The target is septicolysin, a bacterial protein, and the binder is a nanobody, numbered sequentially along its chain.

Target: MKLAEALLLRSEYQTQLESLEERISSNLKIQEGDTPTEDPKELLQRAEALSGELCTLVQRINRTNHALTLEGGETLSDALARRDMLRTRRQMLSRLIQTANQRDYRLTHSEVRMVLTLDLGALQREMDRLSKEFRELDTRIQGLNWTCDLLD

Starting nanobody: QVQLQESGGGLVQAGGSLRLSCAASGTSISSYGAGWYRQAPGKERELVASINSGGETIYADSVKGRFTISRDNAKNTVYLQMNSLKPEDTAVYYCAVFNLDDFYSGRIKYYWGQGTQVTVSS

Co-folded model of the target and the binder:
Amino acid sequence: MKLAEALLLRSEYQTQLESLEERISSNLKIQEGDTPTEDPKELLQRAEALSGELCTLVQRINRTNHALTLEGGETLSDALARRDMLRTRRQMLSRLIQTANQRDYRLTHSEVRMVLTLDLGALQREMDRLSKEFRELDTRIQGLNWTCDLLD
Amino acid sequence: QVQLQESGGGLVQAGGSLRLSCAASGTSISSYGAGWYRQAPGKERELVASINSGGETIYADSVKGRFTISRDNAKNTVYLQMNSLKPEDTAVYYCAVFNLDDFYSGRIKYYWGQGTQVTVSS
């Protein structure tokens, strides 16, 4: 299977495992004389089997991320970390710009003039640069995800 | 807020063809991944086909060579061409879109359609 297919399947397995837990919980206690809507023992066996499959899938994904490389020799694992940090830096700049644009409605006994200590234009330009770098890197990562096979 | 509307389902004889459409509204899906999932009675929902923003595709083994996923970003629409249909293809088919950035977060955030029934008679 392709790496992208495995990543989608991992998400589906995680969703199924949560659903099974909820279904077990809904049938764990019943009124005396009632019958559970679903057999919680069977559901628990399915959850145990699914968690084993999920563990194996995650291990294969991790091995594949460490083995695949982008052009230039960077591993997919390292590229993902760098991409995630680009996103984090952009989000931080976005929040800082938002904070800088907020009005201060506080009144005090002494007037306190608020001044900016950073150049907002420079922050905006850096945010744009990070956005471009993120998109370029993510395009290369997605290319590998959808074309390369999941390793054993 | 992405809203998805499937169409093109129905009853078809084995060996026949259907084309499913998934029209998106509320925002452009051009930067999103998209996919078709199906769920037969008593079974878990399964991936049928998926397409990324660059047009690269993946297929479940059970549909390879018979089904084709495509997208038209100008129409904000995703398609599933289903050829050589079998009774085993009988299911409710769901369109989904997802943010490609979320692949490695552990939880992919999906926007789902309501589903369209496909029934293949023998």

The site is almost entirely helical. It combines nonpolar target residues (Leu7, Leu8, Leu80, Trp146) with charged ones (Glu12, Glu18, Arg87). All structures here come from computer modelling, and every effect on binding is judged from them rather than measured. Each mutant is compared with the baseline, the best design so far. Swaps always refer to nanobody positions.

## Mutant 1: F98Y and D101G

In CDR3, Phe98 rests on target Leu8. Asp101 touches target Phe134, lies near the like-charged Asp138 and hydrogen-bonds through its backbone to Arg87. The mutant is predicted to bind more weakly. It has no reliable docked position, so neither swap can be singled out.

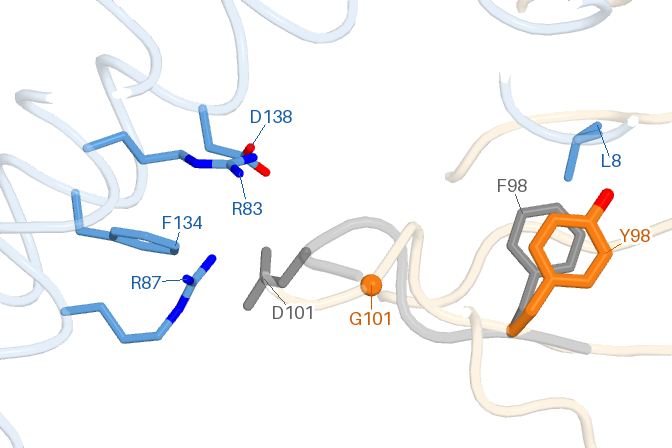
D101G and F98Y overlaid on the baseline's pose near target Leu8, Arg87 and Phe134, with old side chains gray, new ones orange and target residues blue. These views use one predicted model apiece and draw its polar contacts as dashes; the text follows the consensus of the predictions, so the two can differ.

## Mutant 2: F103Y and I108T

CDR3's Phe103 lies against target Leu7, Leu8 and Trp146, and Ile108 against Leu8 and Ser11. Predicted binding is essentially unchanged. Tyr103 moves to target Leu80 and Asp84, while Thr108 keeps only a backbone bond to Ser11. New contacts elsewhere, including nanobody Tyr110 on target Leu8, may compensate.

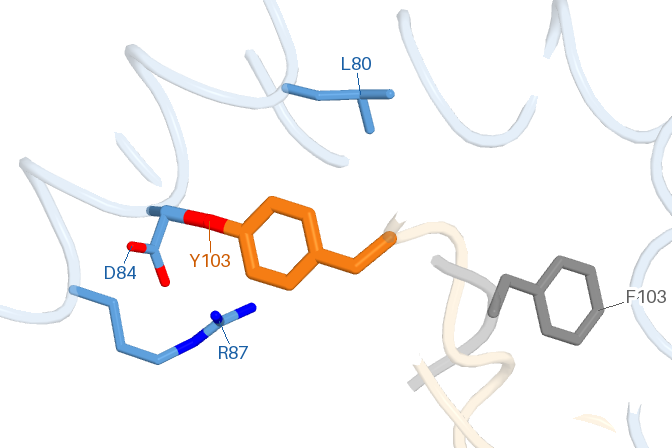
F103Y near target Leu80, Asp84 and Arg87.

## Mutant 3: I58L and F103R

Ile58, in CDR2, nestles among target Lys2, Ala4, Glu5 and Trp146, while Phe103 covers the Leu7/Leu8 patch. The result is a predicted loss, with no dependable pose. A charge may suit that greasy patch poorly, though the reshaped side chain at 58 could also be responsible.

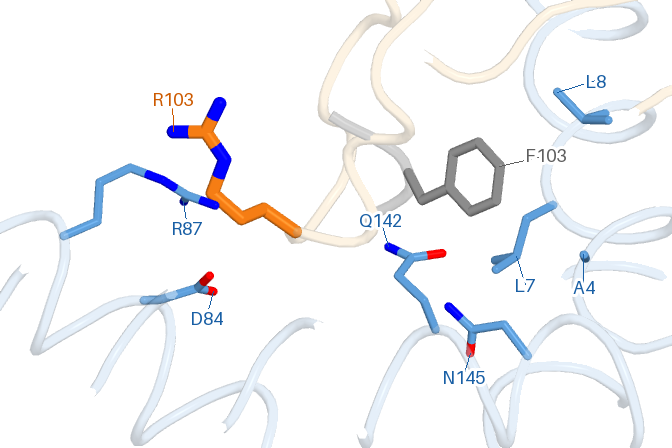
F103R overlaid on the baseline's pose near target Ala4, Leu7 and Leu8.

## Mutant 4: D101E and R107K

Asp101 sits by target Arg87, Phe134 and Asp138. Arg107, also in CDR3, touches target Gln14 and pairs with Glu18. Together the swaps are predicted to boost binding, and this becomes the baseline. Glu101 gains a salt bridge to target Arg90 and loses the close approach to Asp138, while Lys107 still pairs with Glu18. Framework Arg45 also bridges to target Glu12. Glutamate's longer reach may help, but neither swap is tested alone.

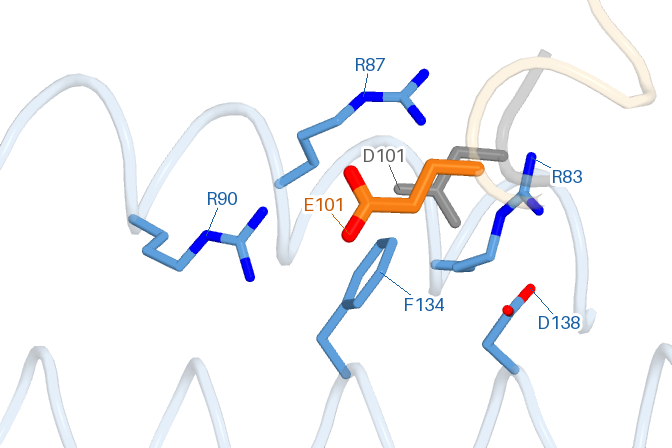
D101E among target Arg87, Arg90, Phe134 and Asp138.

## Mutant 5: F103L

In this baseline, Phe103 contacts target Ala4, Leu7, Leu8 and Trp146. With leucine, the nanobody is predicted to bind more tightly, and the swap is carried forward. Leu103 keeps Ala4, Leu7 and Leu8 but trades Trp146 for Asn145. A smaller, still nonpolar side chain probably fits this patch more comfortably.

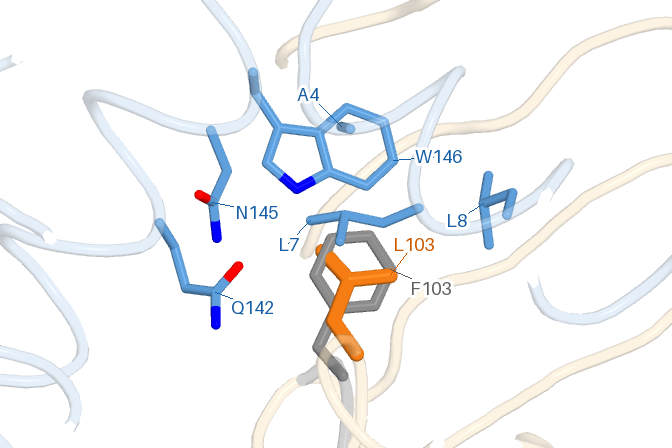
F103L beside target Ala4, Leu7, Leu8, Asn145 and Trp146.

## Mutant 6: L103Y and Y104T

Leu103 occupies that patch. Its neighbour Tyr104 lies against target Leu7 and Leu80 and hydrogen-bonds to Asn65 and Asn145. A large predicted loss follows. Tyr103 shifts to Leu80, Thr104 makes no lasting contact, and nanobody Glu101 loses the salt bridge it now makes with target Arg87. Changing both neighbours seems to dislodge the loop.

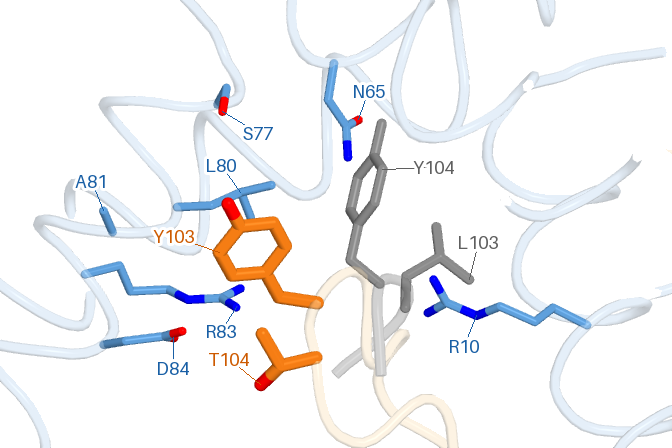
L103Y and Y104T near target Arg10, Asn65 and Leu80.

## Mutant 7: E56D and Y104S

Glu56, in CDR2, leans on target Trp146, and Tyr104 spans Leu7, Asn65, Leu80 and Asn145. Predicted binding holds steady. Asp56 still meets Trp146, while Ser104 retains Leu80 and the hydrogen bond to Asn145. The ring appears dispensable here, perhaps because that bond survives.

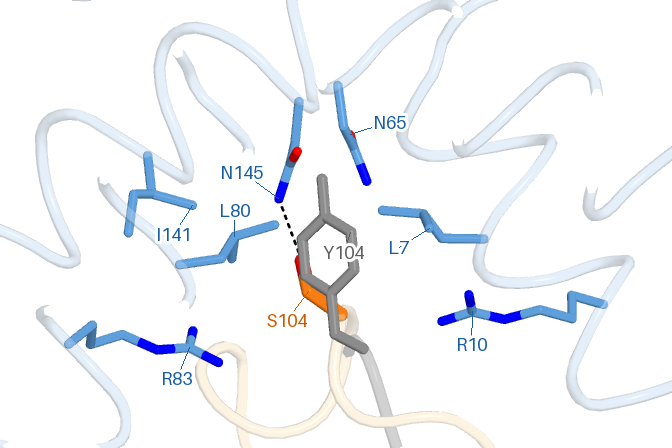
Y104S near target Leu7, Asn65, Leu80 and Asn145.

## Mutant 8: I58Y

Ile58 sits between the target's first residues and Trp146. Tyrosine is predicted to diminish binding sharply, and no trustworthy pose emerges. The space is probably too tight for a ring.

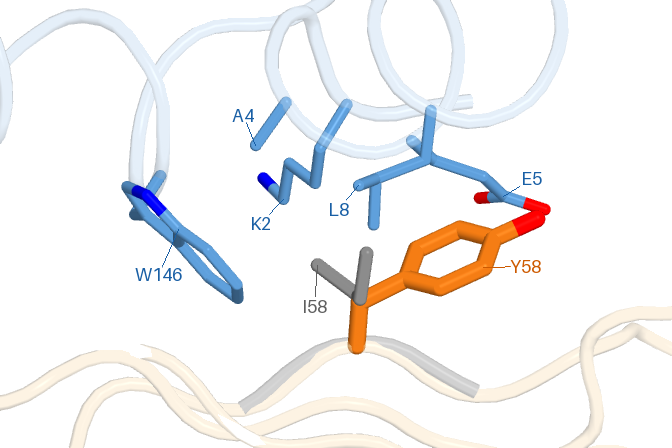
I58Y overlaid on the baseline's pose near target Lys2, Ala4, Glu5 and Trp146.

## Mutant 9: Y59G

Tyr59, in CDR2, only grazes target Glu5. Removing its side chain makes no real difference to predicted binding. Gly59 is just as peripheral, suggesting that the ring contributes little.

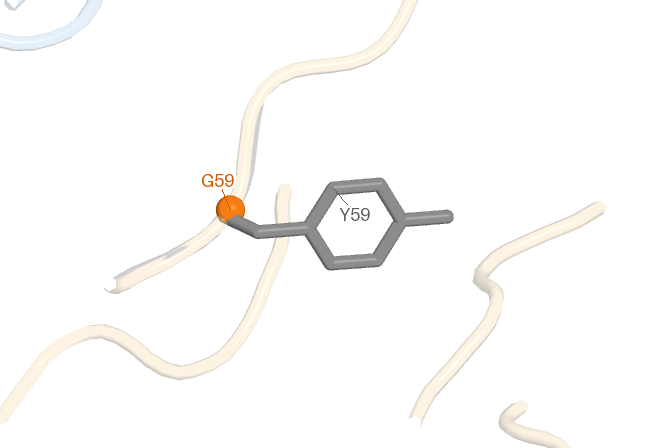
Y59G, with no target residue close enough to be drawn.

## Mutant 10: E56D and D102V

Glu56 touches target Trp146, and CDR3's Asp102 brushes Arg87. This pair is predicted to bind more weakly. Asp56 stays on Trp146, but Val102 has no stable partner and nanobody Glu101 loses its bridge to Arg87. Since E56D is tolerated in mutant 7, removing an acid beside the arginine is the likelier cause.

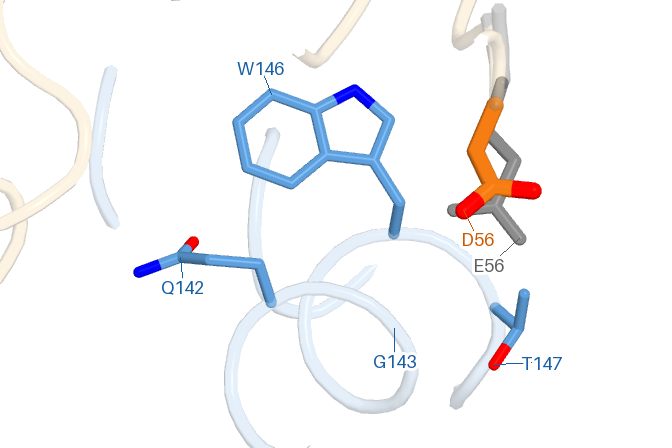
E56D near target Gln142, Trp146 and Thr147.

## Mutant 11: N52F

Asn52 is another CDR2 residue lying against target Trp146. Phenylalanine brings a large predicted loss. Phe52 still touches Trp146 and adds Gln142, so the contacts do not explain the drop, although crowding is plausible.

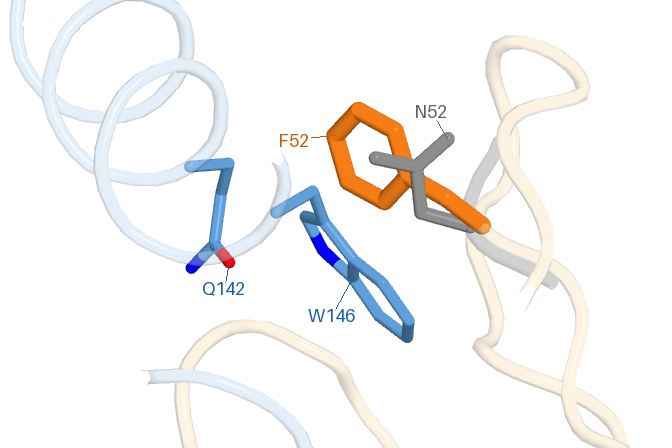
N52F beside target Gln142 and Trp146.

## Mutant 12: F98Y and Y104I

Phe98 rests on target Leu8, and Tyr104 bonds to Asn65 and Asn145. These swaps are predicted to diminish binding. Tyr98 stays on Leu8, while Ile104 touches Leu80 and Arg83 but loses both asparagine bonds. That may matter, though F98Y also appears in the predicted loss of mutant 1.

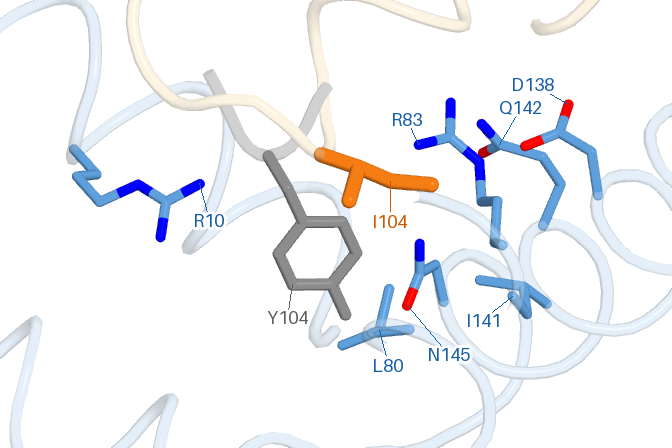
Y104I near target Leu80, Arg83 and Asn145.

## Mutant 13: Y59H and Y110K

Tyr59 skims target Glu5, and CDR3's Tyr110 is only just within reach of Leu8, Ser11 and Glu12. The outcome is a predicted gain, and both swaps join the baseline. His59 stays marginal, whereas Lys110 hydrogen-bonds to Ser11 and forms a salt bridge with Glu12. This charge pairing is the likely source, though it is not tested separately.

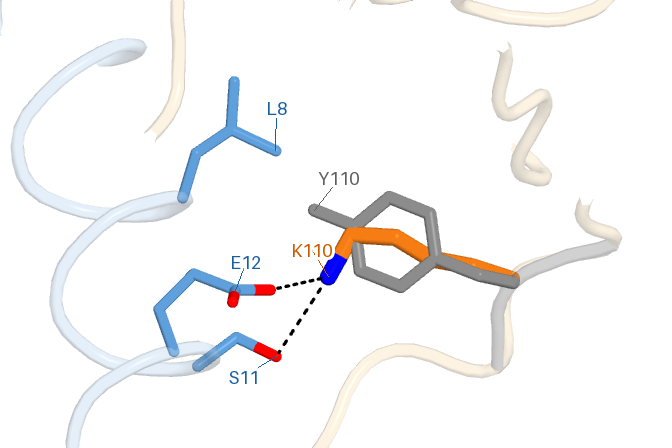
Y110K beside target Leu8, Ser11 and Glu12.

## Mutant 14: E101D and S105K

Glu101 pairs with target Arg87 and touches Phe134, while CDR3's Ser105 bonds through its backbone to Arg10. Predicted binding stays about level. Asp101 keeps the bridge and Lys105 keeps the backbone bond, which needs no particular side chain. Either acid seems workable at 101 here, a caution against crediting mutant 4 to glutamate alone.

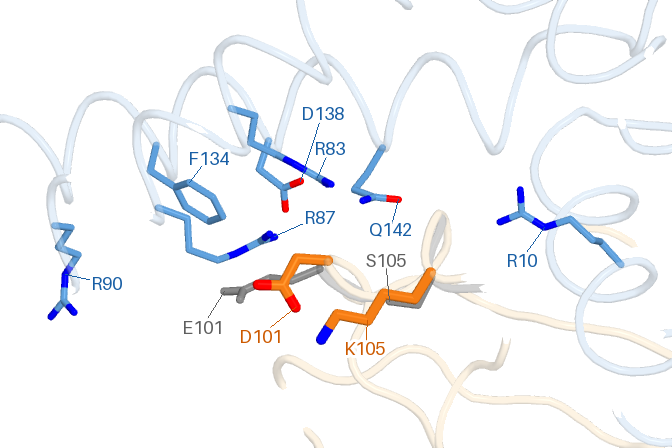
E101D and S105K near target Arg10, Arg87 and Phe134.

## Mutant 15: S50I and L103V

Ser50, in CDR2, touches target Trp146, and Leu103 contacts Ala4, Leu7, Leu8 and Asn145. The mutant is predicted to bind more weakly. Ile50 adds Leu8, but Val103 keeps only Leu7 from that set, and nanobody Glu56 leaves Trp146. Valine may be too short, or isoleucine too bulky.

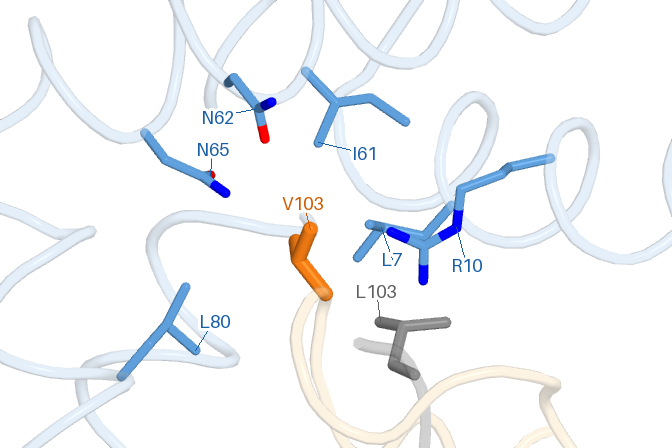
L103V near target Leu7, Arg10 and Leu80.

## What this target wants

The best design is mutant 13, carrying Y59H, D101E, F103L, R107K and Y110K. It shows a large predicted gain over the start, with moderate confidence in the modelled interface.

Final nanobody: QVQLQESGGGLVQAGGSLRLSCAASGTSISSYGAGWYRQAPGKERELVASINSGGETIHADSVKGRFTISRDNAKNTVYLQMNSLKPEDTAVYYCAVFNLEDLYSGKIKKYWGQGTQVTVSS

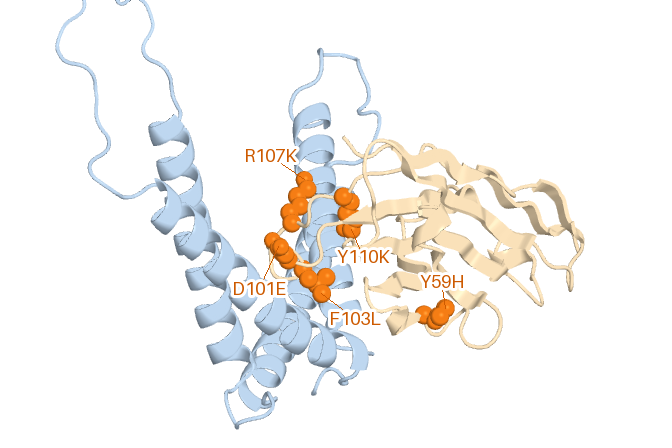
The final complex, with the target pale blue, the nanobody pale orange and the changed side chains as orange spheres.

The predictions favor nonpolar nanobody side chains over target Leu7 and Leu8: leucine at 103, supported by Phe98 and Ile108. At 104 they favor a residue that hydrogen-bonds to target Asn145, as tyrosine and serine do. Around this core they favor complementary charges, with acids at 101 and 102 facing target Arg87, and lysines at 107 and 110 facing Glu18 and Glu12.

Nanobody position 59 is forgiving, and 105 appears so. The clearest things to avoid are replacing 103 and 104 together and adding aromatic bulk at 52 or 58. Around target Trp146, the predictions favor keeping the nanobody's compact Ser50, Asn52 and Ile58.